User: The target is immunity protein 8 of a polymorphic toxin system from Gammaproteobacteria: MKPIIISYDSTDHDPIDKWVPDDVFDVDFWMNFTIGPDSEAGDNFQVRIVTPNNLHGKDSAKHAIILNEYSWPKVIAEVESILEQCQGINWAGVSGQLSQFMHWEYENYQPYKGA

The starting design is a 63-residue minibinder: MISVAEALEIVEEVVKEELDDEFKSAIILSVEEDSYYFLVRTEKNKKFFVRVYDDGEVELRKP

A model of the two together, with the target as the first chain:
Amino acid sequence: MKPIIISYDSTDHDPIDKWVPDDVFDVDFWMNFTIGPDSEAGDNFQVRIVTPNNLHGKDSAKHAIILNEYSWPKVIAEVESILEQCQGINWAGVSGQLSQFMHWEYENYQPYKGA
Amino acid sequence: MISVAEALEIVEEVVKEELDDEFKSAIILSVEEDSYYFLVRTEKNKKFFVRVYDDGEVELRKP
């Protein structure tokens, strides 16, 4: 089972794939990726996109993709590289591996409340 | 202990001096008490697992 990107967004920059920062050497924002075993259902994962100048010591870089120079194609390439390394037999194993690289958000998959 | 920015400066130096390459991007795999562990990509599109210790020692391994 290989995970796939179902969708992506960022509340900081919309649409993220058209956003051009003022300085490609100076970015720091969060991405959401919806990633799943197929195109119909997936989990939400959050990852920080950051250039080295925005890393301020201790634990600020957990679940971060650190780019020397920002570009959207680099972001996608790094996420796809993560997906390639997180293959497994079932979604529980795959999502467990993904959570080492990105913040896994169970709350986005709370059961749908029909009421 | 060294900061993640200091650890990345060491990574950049190692990539340039020992691998004859340039740092492009990194993903932090873990932050431990005495080290940082990275997955690093270079401008020549090579990938390495890199551990940088608080004393500046570096361990490199290909995936």

How does it sit on the target?

Advisor: All structures and binding changes here come from computer prediction, with nothing measured at the bench. The binder's first strand lies along a target strand, with backbone hydrogen bonds from Ala26 to target Ile66 and from Lys24 to target Asn68. Binder Ile27 and Leu29 meet target Phe101, while the first helix rests against target Leu55 and Ile66. Binder Ser25 and Arg41 engage Glu78 on a target helix.

User: What does S25D do?

Advisor: It is expected to reduce affinity greatly. Ser25 lies against target Leu67 and hydrogen-bonds to Glu78. Aspartate would bring a negative charge beside that glutamate, a plausible cause, though the variant has no reliable pose to inspect.

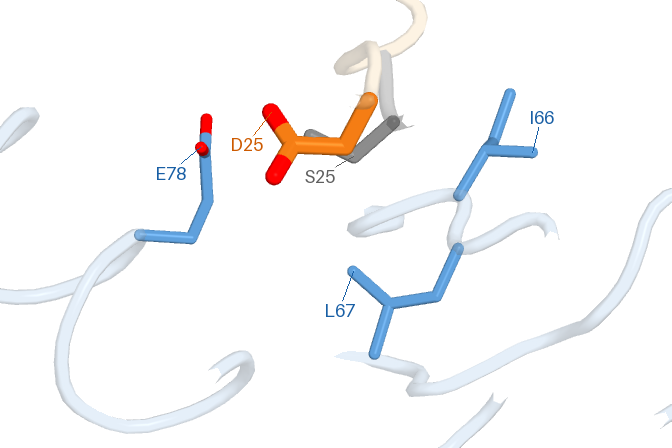
S25D near target Ile66, Leu67 and Glu78, with the old side chain gray, the new one orange and target residues blue. The close-ups each come from a single predicted structure, whose polar contacts are dashed; some don't hold up in repeat predictions, and the text doesn't count them.

User: And A26N, next along the strand?

Advisor: Here too, a large drop in affinity is expected. Ala26 pairs its backbone with target Ile66, and with asparagine the complex cannot be placed with confidence. A larger polar group may sit poorly beside that hydrophobic residue.

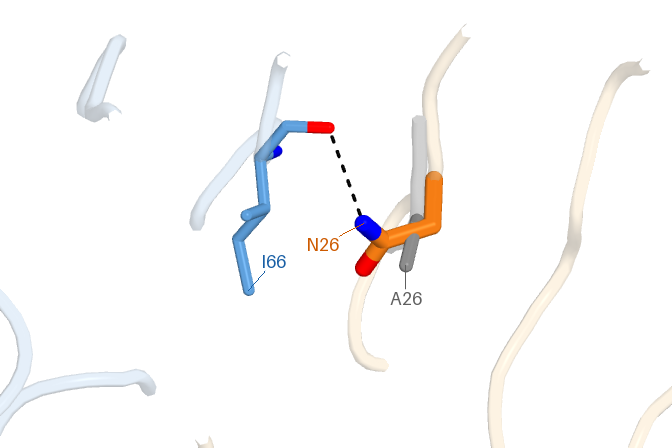
A26N beside target Ile66.

User: What about R41W, on the second strand?

Advisor: This substitution is expected to reduce affinity. Arg41 forms a salt bridge with target Glu78 and a hydrogen bond to Ser81, whereas tryptophan only leans on Ser81. Binder Phe23 and Lys24 also lose their backbone bonds to target Asn68, so the bulky ring may disturb how the strand sits.

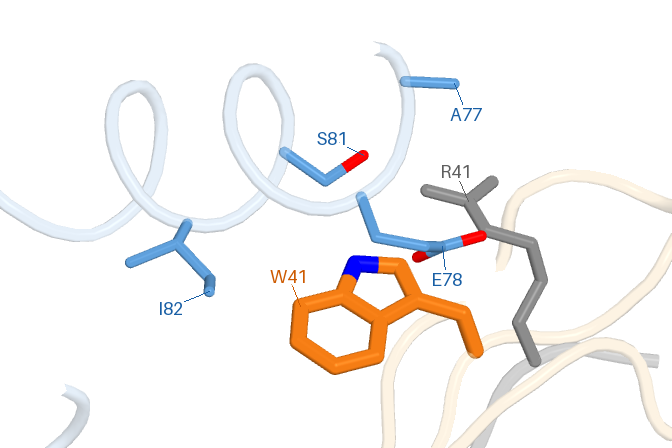
R41W with target Ala77, Glu78, Ser81 and Ile82.

User: How does A26K fare?

Advisor: Affinity is expected to fall. Lysine keeps the backbone bond to target Ile66 and adds side-chain contact there. Binder Ile28 gains backbone bonds to target His63 and Ala64, but those from Phe23 and Lys24 to target Asn68 vanish. The longer side chain seems to favor pairing at one end of the strand over the other.

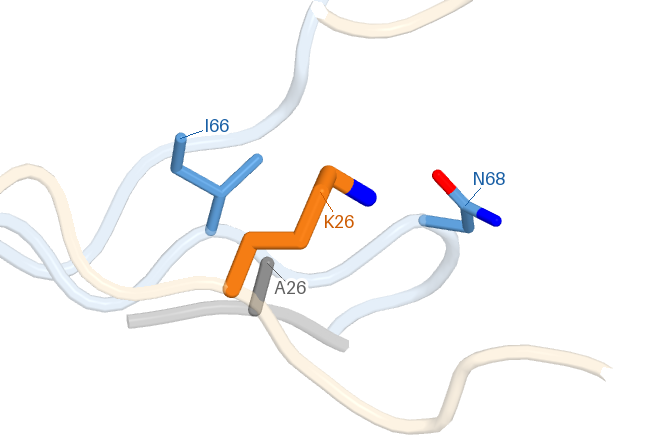
A26K with target Ile66 and Asn68.

User: What happens with A5I/F23N/E43S?

Advisor: Together they are expected to reduce affinity. Ile5 reaches target Pro52 and Leu55, where alanine only grazed Leu55. Asn23 keeps the backbone bond to target Asn68 without phenylalanine's packing, and Ser43 lacks glutamate's hydrogen bond to it. The losses around Asn68 may outweigh the gain, but no substitution is isolated.

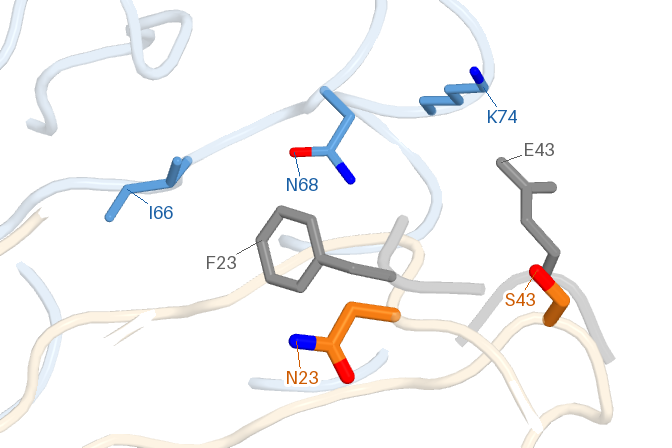
F23N and E43S near target Ile66, Asn68 and Lys74.

User: And L8F/F23L/A26V?

Advisor: The expected result is lower affinity, with no trustworthy pose. In the parent, Leu8 and Ala26 both meet target Ile66, and Phe23 lies against Asn68. Enlarging both residues at Ile66 could crowd it, though the change at 23 may matter as much.

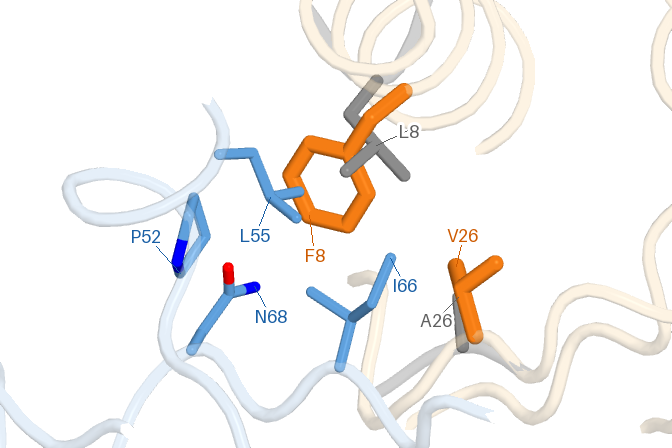
L8F and A26V with target Pro52, Leu55, Ile66 and Asn68.

User: What does R41T give?

Advisor: Affinity is expected to stay about the same. Threonine gives up the salt bridge to target Glu78 and the hydrogen bond to Ser81, and only brushes Glu78. This suggests that arginine's bonds contribute little, and that tryptophan's problem is its bulk.

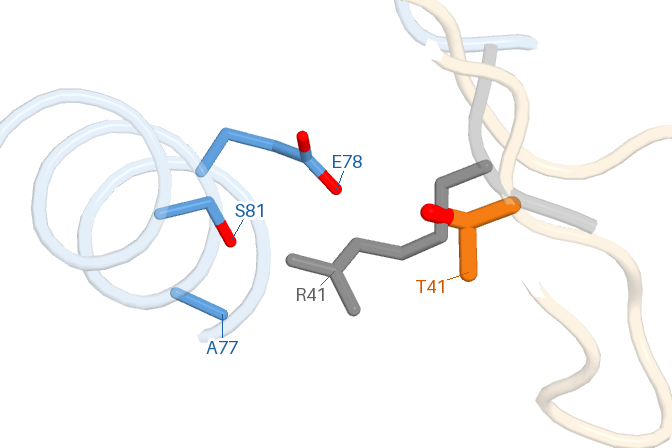
R41T with target Ala77, Glu78 and Ser81.

User: And reversing the charge with R41D?

Advisor: No real change in affinity is expected, although a like charge near target Glu78 replaces the salt bridge. Position 41 appears more forgiving than 25, perhaps because water can screen a short side chain here. The parent keeps arginine.

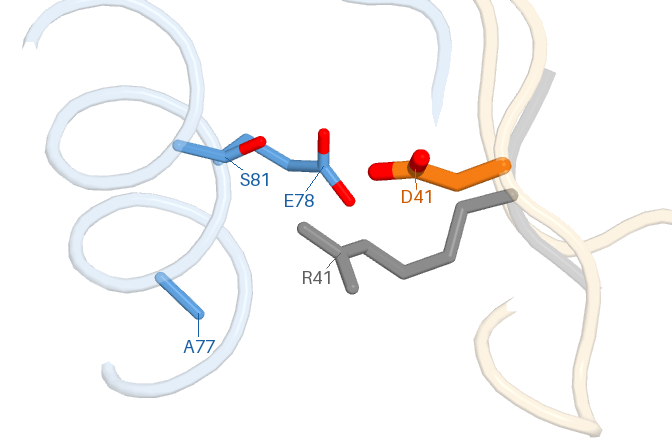
R41D with target Ala77, Glu78 and Ser81.

User: How about F23Y/K24I/K47H?

Advisor: This variant is expected to reduce affinity. His47, on the third strand, sits closer to target Ser81 and Gln85 than lysine did. However, Tyr23 and Ile24 lack the backbone bonds to target Asn68, and binder Glu43 loses its hold there too. That loosening is a likely cause, though it cannot be assigned to one substitution.

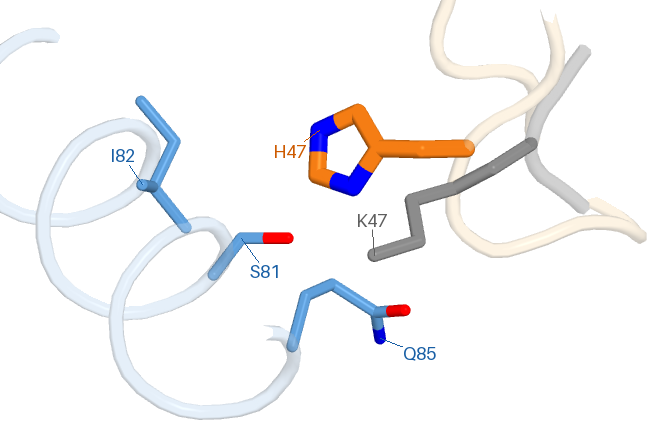
K47H by target Ser81, Ile82 and Gln85, with the old binder laid onto the new pose.

User: What does A26E do?

Advisor: A loss of affinity is expected. The backbone bond to target Ile66 survives, and salt bridges appear from binder Lys47 to target Glu84 and binder Asp54 to target Lys58, but Glu43 releases target Asn68. With asparagine, lysine and glutamate all scoring below alanine, position 26 seems to prefer a small nonpolar residue.

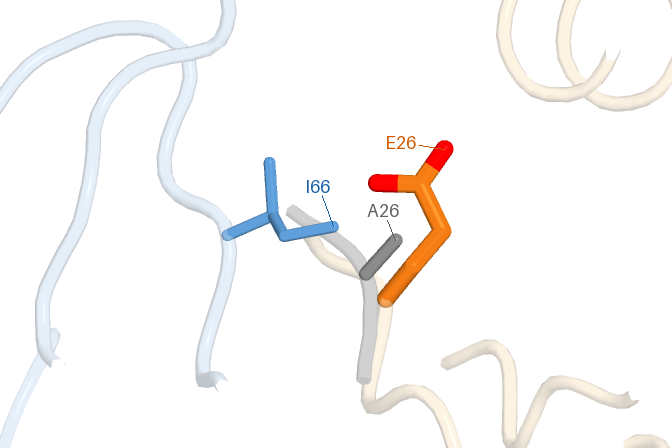
A26E beside target Ile66.

User: And I28T?

Advisor: It is expected to enhance affinity, and it becomes the parent. Ile28 lies against target Ala61 and Ile66. Threonine gives up Ile66 but stays against Ala61, hydrogen-bonds to its backbone, and pairs backbones with target Ala64. Binder Lys47 also gains a salt bridge to target Glu84. Threonine keeps the branched shape that suits a strand, and its hydroxyl probably helps by satisfying the target's backbone.

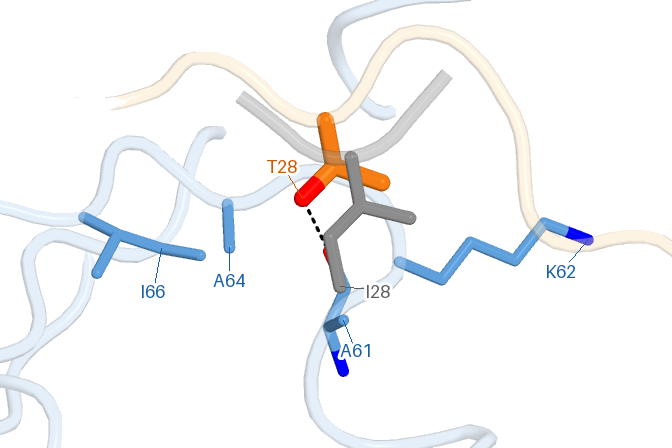
I28T with target Ala61, Lys62, Ala64 and Ile66.

User: What about F23I on that parent?

Advisor: Affinity is expected to drop sharply. Isoleucine retains the backbone bond to target Asn68 but not the ring's packing against it. Binder Glu43 also lets go of Asn68, and more distant contacts with target Lys58 and Glu84 disappear. Phenylalanine may hold this loop in a shape that positions the rest.

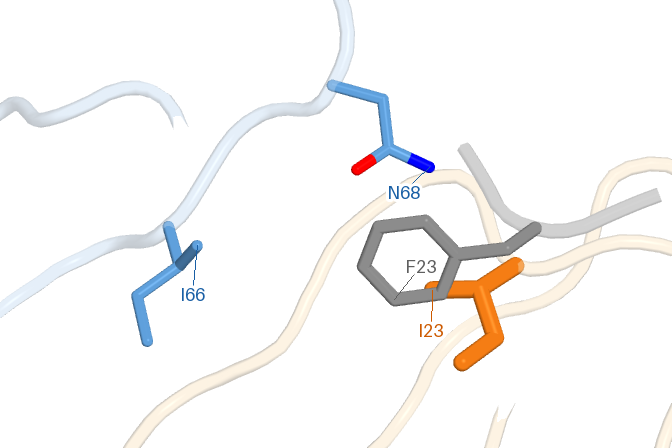
F23I near target Ile66 and Asn68.

User: And F38W, on the second strand?

Advisor: This is expected to enhance affinity, so it is carried forward with Thr28. Phenylalanine hardly reaches target Ile66, while tryptophan settles against it, although binder Val4 loses contact with target Ala61. The larger ring plausibly covers hydrophobic surface that Ile28 used to touch.

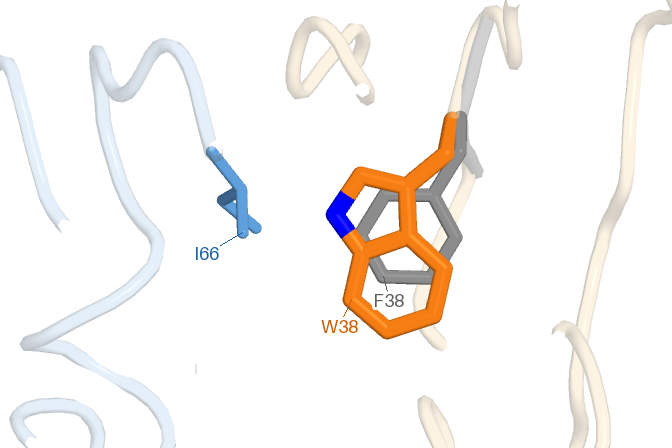
F38W beside target Ile66.

User: What does K24D bring?

Advisor: Expected affinity is essentially unchanged, and Lys24 stays. Aspartate keeps the backbone bond to target Asn68 and turns a simple contact with target Lys74 into a salt bridge. Such a pair may gain little when it has to compete with water.

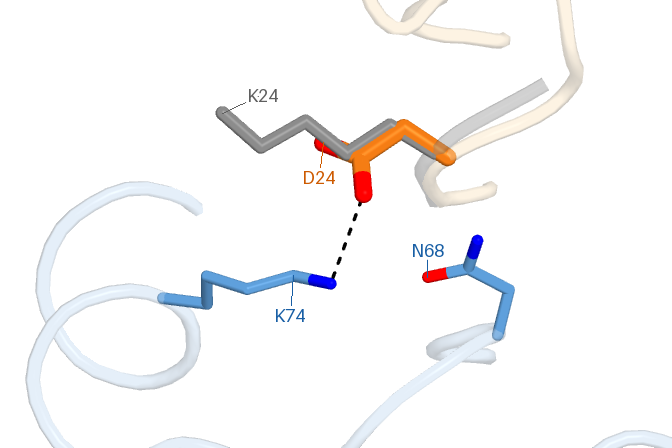
K24D with target Asn68 and Lys74.

User: How does V4K/I27A/S35I fare?

Advisor: It is expected to reduce affinity substantially. Lys4 still touches target Leu55 and bonds to the Ala61 backbone, but comes near the like charge of Arg48, while binder Thr28 shifts from Ala61 to Ala64. Ala27 meets target Ile82 and Phe101 with a much smaller side chain and no longer reaches Glu78. Ile35 loses serine's faint contact with target Lys58. Repulsion and thinner packing are both possible causes.

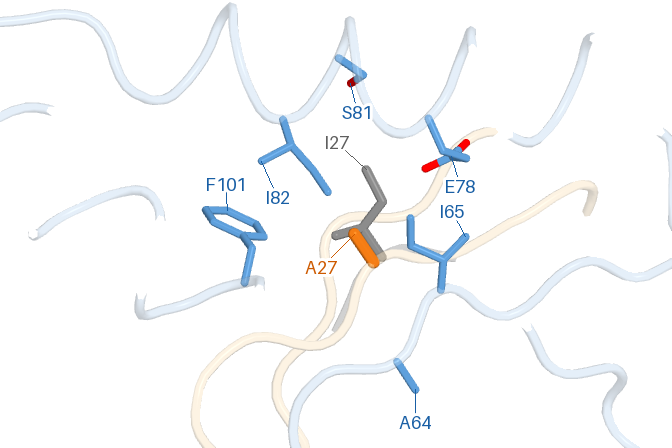
I27A with target Ile65, Glu78, Ile82 and Phe101.

User: And A5L/L8I/S25A?

Advisor: The combination is expected to enhance affinity and becomes the parent. Leu5 reaches target Pro52, where alanine had no steady contact. Ile8 keeps target Ile66 and trades Pro52 for Leu55. Ala25 still touches target Glu78, without serine's hydrogen bond or its contact with Leu67. Better coverage of the hydrophobic patch may explain the gain, though the credit cannot be divided.

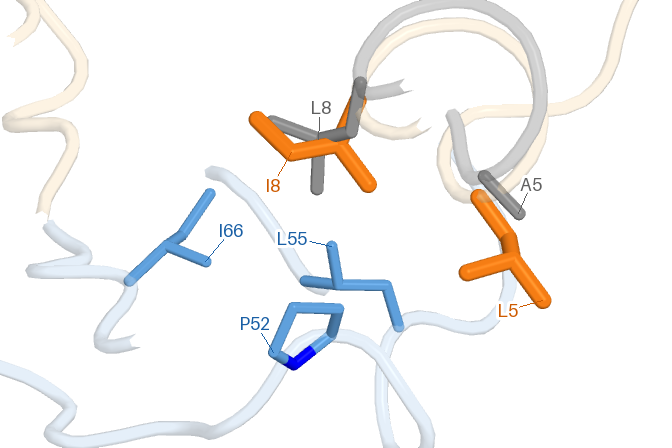
L8I and A5L with target Pro52, Leu55 and Ile66.

User: What happens with V4A?

Advisor: Affinity is expected to hold roughly steady, so Val4 remains. Valine touches target Leu55, His56 and Gly57. Alanine keeps Leu55 and forms a backbone bond with His56, while binder Leu5 moves from target Pro52 to Leu55. The helix seems able to adjust to the smaller residue.

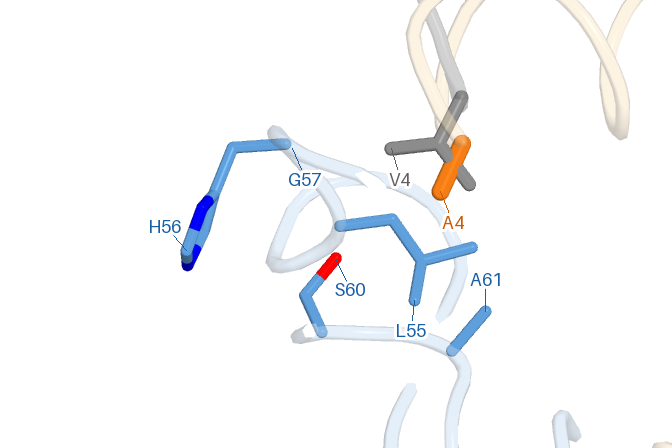
V4A with target Leu55, His56 and Gly57.

User: And K24S/A25F/E32M?

Advisor: A steep fall in affinity is expected. Ser24 and Met32 keep their backbone bonds to target Asn68 and Lys58, though serine no longer touches Lys74. Phe25 reaches target Ile65 and Leu67 as well as Glu78, and binder Ile27 loses Glu78. The ring may crowd this spot, but the contacts do not clearly explain so large a drop.

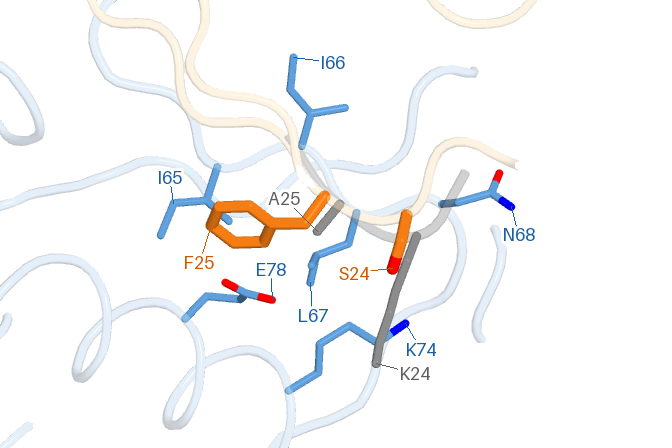
A25F and K24S with target Ile65, Leu67, Asn68, Lys74 and Glu78.

User: Which design comes out best overall?

Advisor: The one carrying A5L/L8I/S25A/I28T/F38W: MISVLEAIEIVEEVVKEELDDEFKAAITLSVEEDSYYWLVRTEKNKKFFVRVYDDGEVELRKP

Its interface is predicted with confidence, and it is expected to enhance affinity greatly over the start.

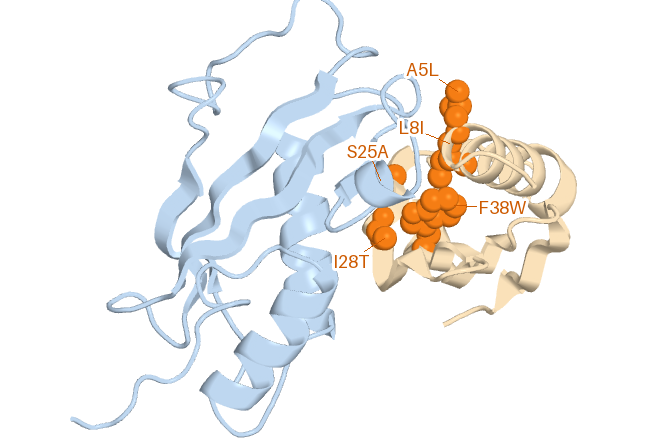
The final complex, with the target pale blue, the binder pale orange and side chains that differ from the start as orange spheres.

User: So what does this target want from a binder?

Advisor: The predictions favor a strand whose backbone pairs with target Ala64, Ile66 and Asn68. Along it, they favor phenylalanine at binder position 23, alanine at 26 and threonine at 28, where the hydroxyl can reach the target's backbone. Position 25 does best small and uncharged. Hydrophobic residues at 27 and 29 cover target Phe101, though neither is tested alone.

Beside the strand, the predictions favor tryptophan at binder 38 against target Ile66, and aliphatic side chains at 5 and 8, judged only in combination, over target Pro52, Leu55 and Ile66. Position 4 accepts valine or alanine, and salt bridges from 24 and 41 make little predicted difference.

They argue against an acid at 25, larger residues at 26, tryptophan at 41 and replacing Phe23. Bulk at 25 and a positive charge at 4 are also suspect, on evidence from combined substitutions. New contacts elsewhere do not appear to make up for loosening the hold on target Asn68.